The target is the flagellar basal body rod protein FlgB from Thalassoglobus.

Target sequence: MLQFPEHIERVSVLAEVSELRHRVISHNIANVNTPGYQRLDVSFDEHLFKARRQGQASEGAAPSIVQEPGEITKMDGNNVDIDSEIGHLNQNSMVFQMYSQILSTHLNTMRRALGQ

Starting binder sequence: DDDEDLTPEERRDRDFRRELREAVEIAAAILEEEGPKGREYARELREAAEEVAKNPKSKKIQRDLLEILAEALEALGQDSLADEVRELLEEIA

Predicted complex (target, then binder):
Amino acid sequence: MLQFPEHIERVSVLAEVSELRHRVISHNIANVNTPGYQRLDVSFDEHLFKARRQGQASEGAAPSIVQEPGEITKMDGNNVDIDSEIGHLNQNSMVFQMYSQILSTHLNTMRRALGQ
Amino acid sequence: DDDEDLTPEERRDRDFRRELREAVEIAAAILEEEGPKGREYARELREAAEEVAKNPKSKKIQRDLLEILAEALEALGQDSLADEVRELLEEIA
């Protein structure tokens, strides 16, 4: 019996969301000079997503990309603050790395137990 | 409601702190299963995570936590995973 099954399943879901968030933040950075561009973010309801994965299908369970207000609005209507987006990217990368290492370490521990 | 008075950046910082603490507690629990050396790294990781929570935008403090993670992975023989962490350290400049 695995001692951390619910934590590992949850971490797997959060790693997927964090990877999506990385792409969304990268998209914001790529559009820092695009007139009128509105920054995007990821909206995620963990309860609905978990229920969908357990066979309780719901069309609203997936993470979604939404427009969100920024710290500033430039004269061309663009609301991307590049320093803020880079900070978000670094923080998200840190959390993603933590999730990835948790999953990888768990798998390696299970392989050692089975091979011993 | 508490969320209504936070700026977007303040909500981002709160969510980052929560996510980091949760991830660190799971990692620490795994490290504690690896014996006395693992328990020492778990303590160091928790302490570093608290410093990140106090200073969520500090690159130096973020890097200090990642250095501890890389050291813990090396001590467990997970050198390739430690190398991935050290690549991230170079990106957080």

All structures and outcomes described here are computed predictions, not measurements.

## Variant 1: E22W, A27P, L45K, L66N

In helix 1 of the binder, E22 forms a salt bridge with target R10, and A27 rests against target I102. Binder L45 (helix 2) grazes target M98, while L66 (helix 3) meets target M94. Replacing all four gives a predicted loss, so the starting design remains the parent, the best design so far. The variant cannot be placed reliably on FlgB. A helix-breaking proline and the removal of two hydrophobic leucines are plausible causes, but their effects cannot be separated.

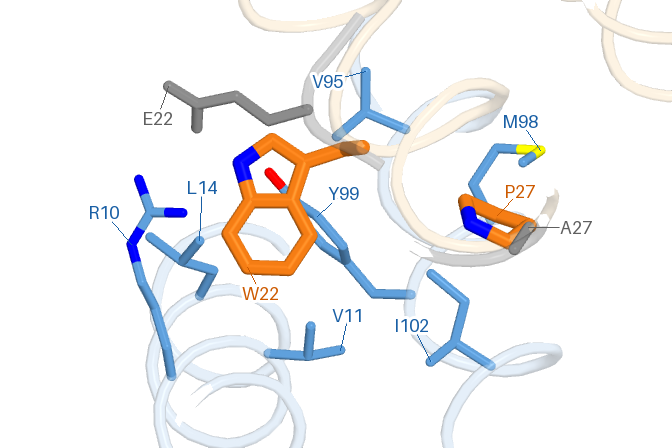
E22W and A27P overlaid on the parent's pose near target R10 and I102, with old side chains gray, new ones orange and target residues blue. Only one of the repeated predictions is pictured each time, with dashes for its possible hydrogen bonds; the description keeps to bonds found in a majority of the models.

## Variant 2: V24Y

Binder V24, in helix 1, only just reaches target M98. Tyrosine leaves the prediction essentially unchanged and is not kept. The ring sits more fully against M98, but binder L73 and V85 lose touch with target Q101, so the changes may cancel.

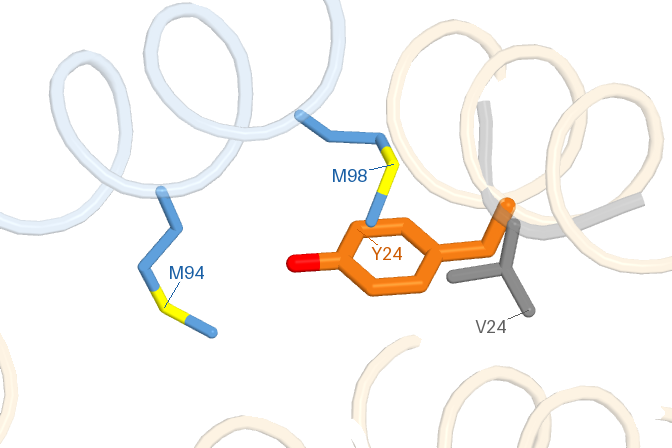
V24Y beside target M94 and M98.

## Variant 3: R12N, E33V, L66S, E84F

Binder R12 and E33, both in helix 1, respectively lean on target H88 and skim target Q3. Binder L66 contacts target M94, and E84 in helix 4 hydrogen-bonds to target Q101. The result is a large predicted loss, and the parent stands. No dependable complex emerges. As in variant 1, a polar residue replaces L66, which may weaken packing around M94, though the other substitutions could equally be responsible.

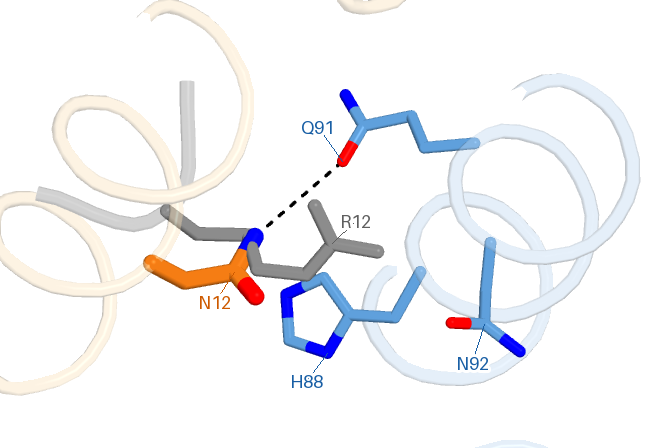
R12N with target H88, Q91 and N92.

## Variant 4: E19K

The binder's E19 lies in helix 1, in marginal contact with target R21, V95 and Y99. Reversing its charge brings a predicted loss, and lysine is discarded. The binding geometry becomes uncertain, but repulsion between lysine and the positive R21 is a reasonable inference.

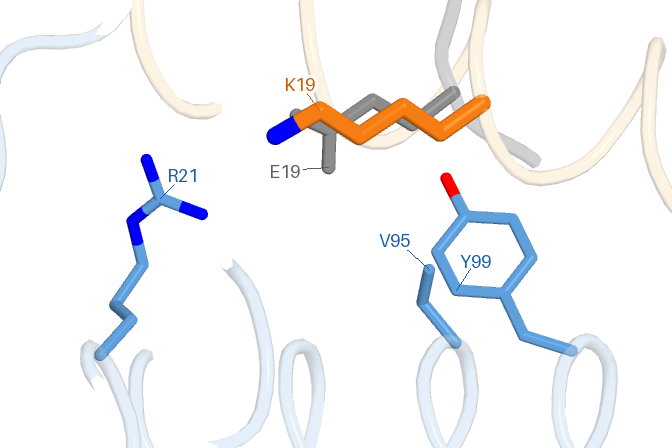
E19K near target R21, V95 and Y99.

## Variant 5: P56D

In a binder loop, P56 hydrogen-bonds through its backbone to target Q91. This single substitution causes a large predicted loss, so proline stays. The variant has no well-defined position on the target. Aspartate could make the same backbone bond, which suggests that proline's rigidity matters or that a charge is poorly tolerated here.

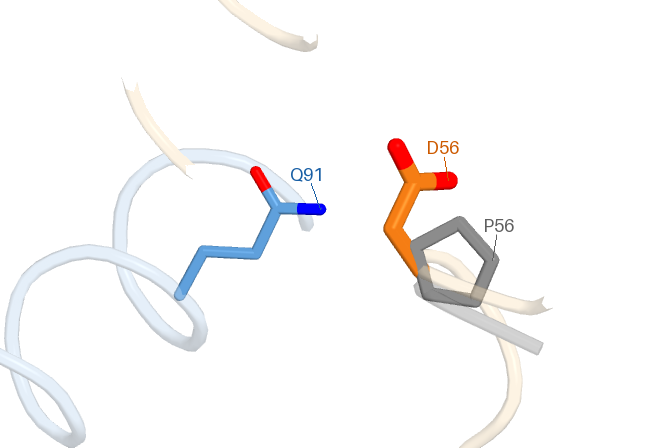
P56D next to target Q91.

## Variant 6: R12L, A23I, E33D, E84S

Binder A23, in helix 1, nestles against target M98 and Y99, while R12, E33 and E84 face target H88, Q3 and Q101 as before. A predicted loss follows, and the set is dropped. The modelled arrangement is too uncertain to assign contacts. Isoleucine may crowd the space that alanine fits, and serine may be too short to reach Q101.

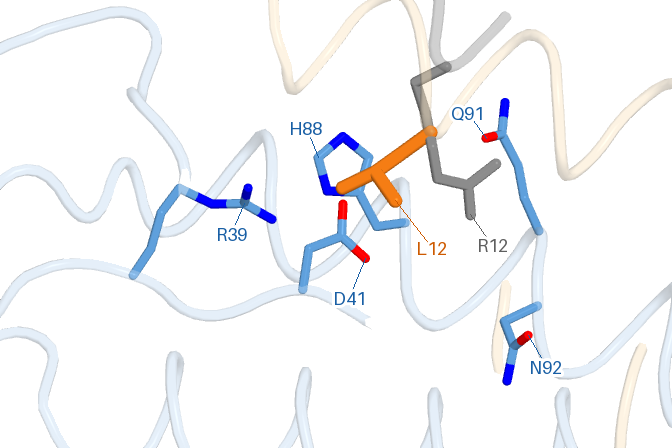
R12L overlaid on the parent's pose, with target R39, D41 and H88.

## Variant 7: E9D

Early in helix 1, binder E9 hydrogen-bonds to target H88 and makes a backbone hydrogen bond with target E71, whose negative charge lies close to its own. Shortening the side chain by one methylene yields a large predicted gain, and this variant becomes the parent. D9 keeps both bonds and now packs against E71. Binder D13 gains a hydrogen bond to target Q91, although binder R12 approaches the like-charged target R21. Since aspartate is still acidic, a closer fit seems a likelier explanation than relief of repulsion alone.

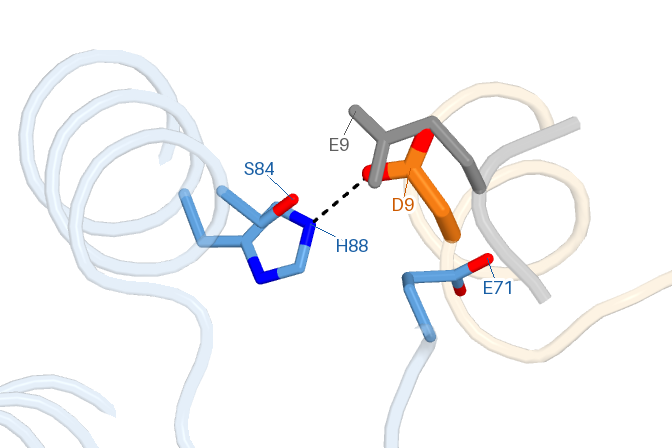
E9D among target E71, S84 and H88.

## Variant 8: L88F

From helix 4, binder L88 contacts target S93 and Q97. Phenylalanine produces a predicted gain and is carried forward. It keeps both partners, perhaps covering them better with its broad ring. Elsewhere, binder P8, L20 and L69 pick up target G70, M94 and Q101 respectively, while binder L81 leaves Q101.

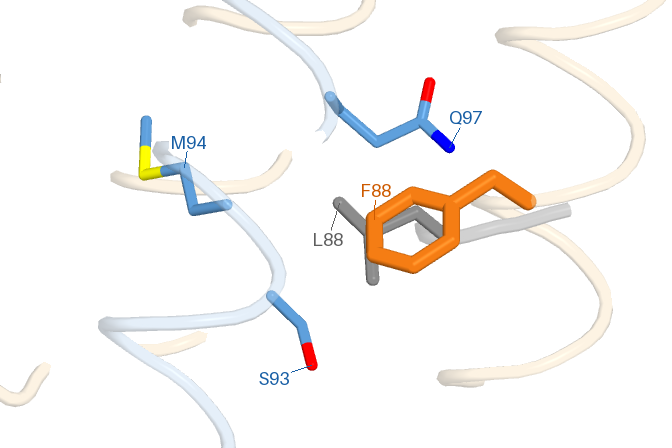
L88F with target S93, M94 and Q97.

## Variant 9: I92L

Near the end of helix 4, binder I92 has no consistent target partner. Exchanging it for leucine is neutral in the prediction, and the parent is retained. L92 merely brushes target N90, probably too lightly to matter.

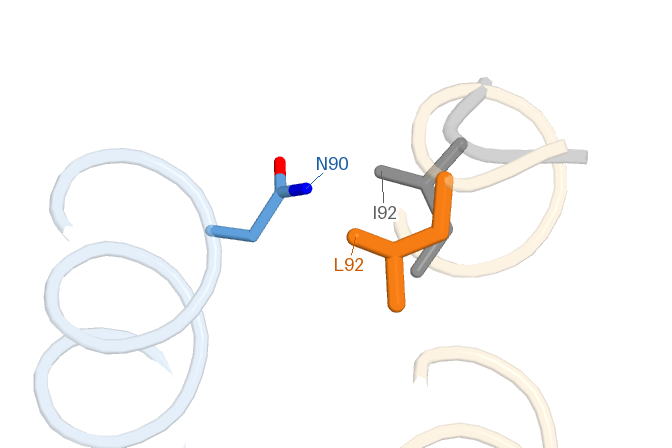
I92L near target N90.

## Variant 10: L20F

Binder L20, in helix 1, lies against target M94. Enlarging it leads to a predicted loss, so leucine remains. The ring reaches target M94, V95 and M98, but binder A23 loses M98, L65 loses M94, and T7 loses its hydrogen bond to target E71. The added bulk appears to displace packing that neighbouring residues already supply.

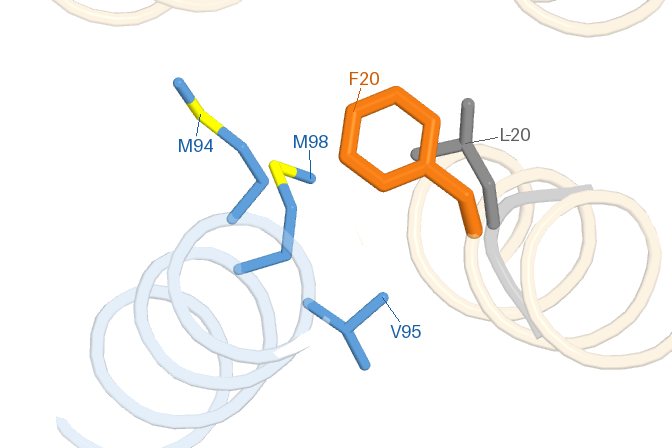
L20F facing target M94, V95 and M98.

## Variant 11: I30V, L69F, Q78K, L81F

Binder I30 (helix 1), L69 (helix 3) and L81 (helix 4) touch target F4, Q101 and S104 respectively, and loop residue Q78 hydrogen-bonds to target N108. Together the substitutions amount to a predicted loss and are set aside. Both phenylalanines reach more of the target, but V30 no longer holds F4, and K78, though still bonded to N108, sits near the positive target R112. Lost packing and charge repulsion may both contribute.

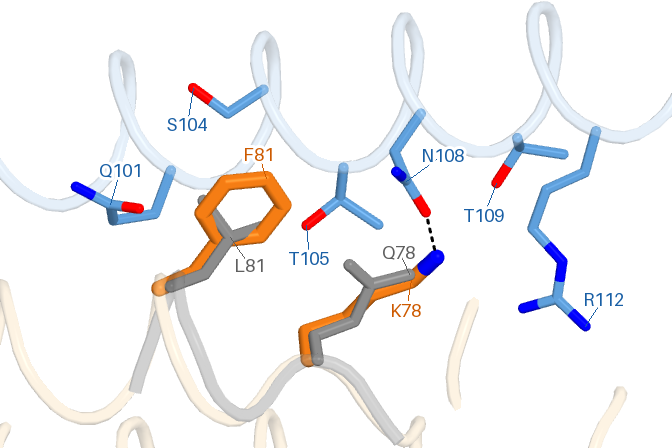
L81F and Q78K with target S104, T105, N108 and R112.

## Variant 12: R12H, D15R, E22L, K57R

Along binder helix 1, R12 rests on target H88 near the like-charged target R21, D15 lacks a stable partner, and E22 pairs with target R10. Binder loop residue K57 grazes target Q91. The combination gives a predicted gain and becomes the parent.

H12 retains H88 and hydrogen-bonds to target D41, L22 trades the salt bridge for packing against R10, and R57 remains peripheral. R15 lies against R21 despite their shared charge, while binder E19 exchanges a salt bridge with R21 for a hydrogen bond to target Y99. Replacing a repulsion with a hydrogen bond at position 12 may help, but no substitution can be credited individually.

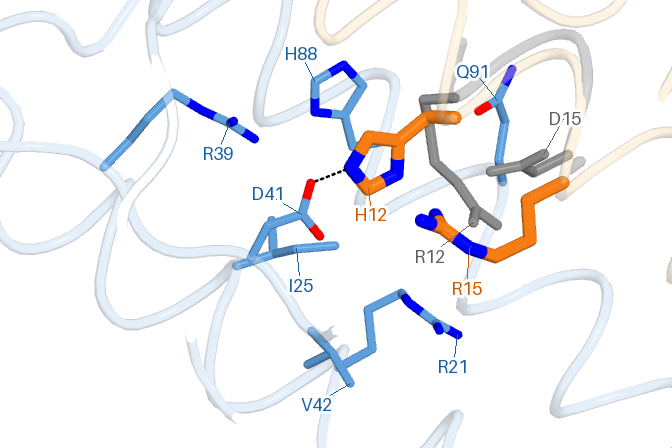
R12H and D15R near target R21, D41 and H88.

## Variant 13: L76D

Binder L76, in helix 3, makes no persistent contact with FlgB. The prediction holds steady with aspartate, which is not adopted. D76 also stays clear of the target, which probably explains the tolerance.

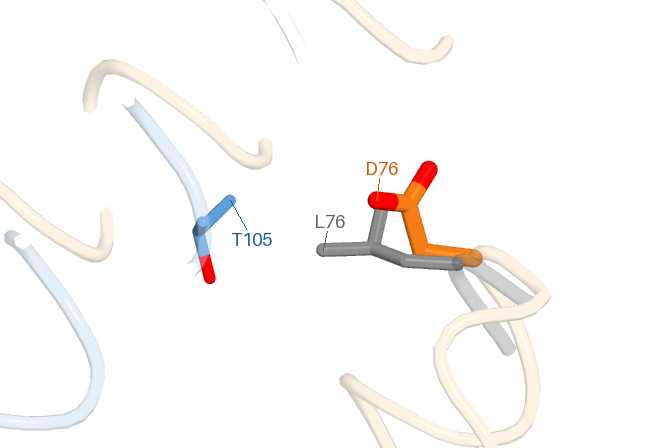
L76D shown with target T105.

## Variant 14: F16T

The ring of binder F16, in helix 1, covers target Q91, M94 and V95. Threonine brings neither a predicted gain nor a loss, and the parent is kept. T16 reaches only Q91, but binder A27, V52 and Q62 gain contacts with target I102, M94 and N90 respectively, possibly compensating.

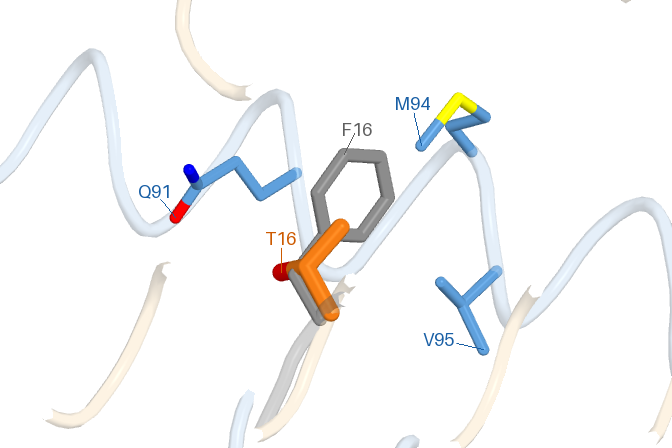
F16T beside target Q91, M94 and V95.

## Variant 15: L22T, V24P, E33R, Q62F

In binder helix 1, L22 contacts target R10, V24 skims target M98, and E33 now meets target F4. Binder Q62, in helix 3, sits against target M94. A large predicted loss rules out this set, and no trustworthy binding mode remains. Proline may distort helix 1, as suspected in variant 1, or phenylalanine may crowd M94.

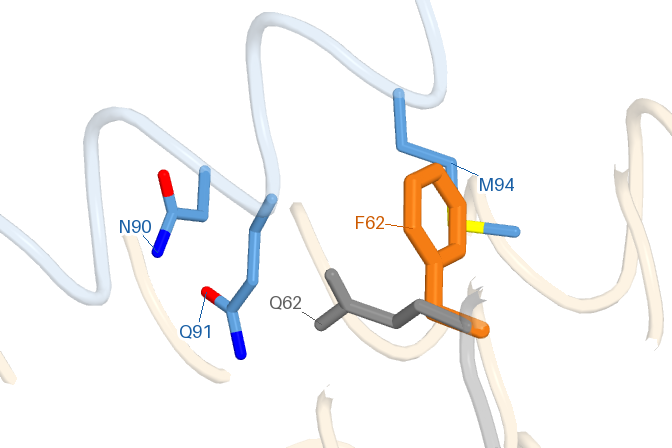
Q62F overlaid on the parent's pose, with target N90, Q91 and M94.

## Variant 16: T7Y

In the loop before helix 1, binder T7 hydrogen-bonds to target E71. Tyrosine makes no appreciable predicted difference, so threonine stays. Y7 packs against E71 instead, apparently an even trade.

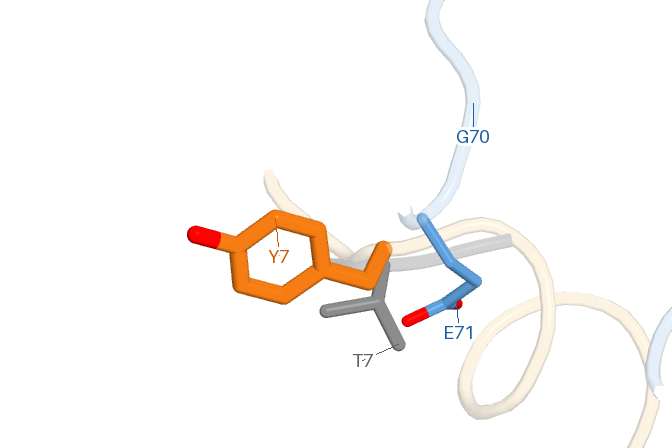
T7Y near target G70 and E71.

## Variant 17: F16Y, A29F, Q78E, V85A

Binder F16 spans target Q91, M94 and V95, and A29, also in helix 1, lightly touches target F4. Binder Q78 bonds to target N108, and V85 in helix 4 contacts target Q101. The variant is predicted to be level with the parent and is not taken forward. Y16 keeps the same partners, F29 settles against F4, and E78 adds a salt bridge to target R112. These additions may be offset at Q101, which A85 scarcely reaches and where binder L69 and E84 lose their interactions.

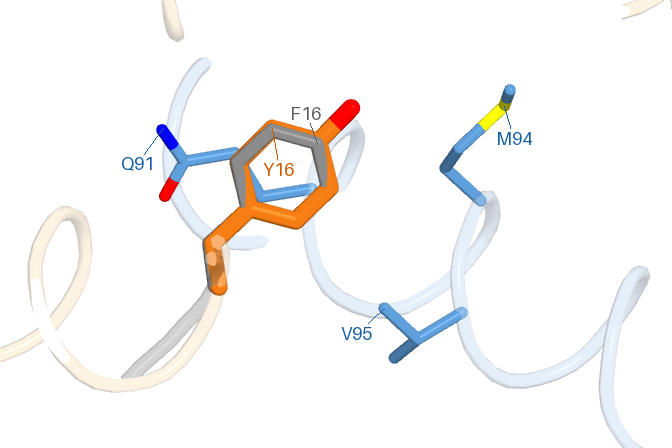
F16Y with target Q91, M94 and V95.

## The resulting design

The best design overall is variant 12, which carries E9D, R12H, D15R, E22L, K57R and L88F and represents a large predicted gain over the start.

Final sequence: DDDEDLTPDERHDRRFRRELRLAVEIAAAILEEEGPKGREYARELREAAEEVAKNPRSKKIQRDLLEILAEALEALGQDSLADEVREFLEEIA

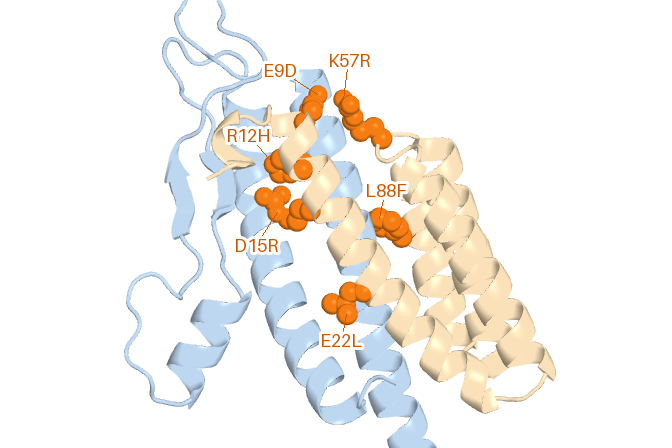
The final complex, with the target pale blue, the binder pale orange and side chains that differ from the start as orange spheres.

The predictions favor a binder that covers the target's hydrophobic M94, V95, M98, Y99 and I102 without crowding them. Binder F16, A23, I26, L65 and L66 supply much of this surface. Position 16 tolerates threonine, whereas position 20 prefers leucine to phenylalanine. An aromatic ring is favored at binder position 88, against target S93, M94 and Q97.

Among polar contacts, the clearest preference is for the short aspartate at binder position 9, beside target E71, S84 and H88. Binder H12, R15, L22 and R57 are supported only as a group, while E19, Q78 and E84 provide hydrogen bonds to target Y99, N108 and Q101. The predictions favor keeping P56 and avoiding lysine at binder position 19. Less certainly, because the evidence comes from combined substitutions, they disfavor proline at positions 24 and 27 of helix 1, polar replacements for L66, and a positive charge near target R112.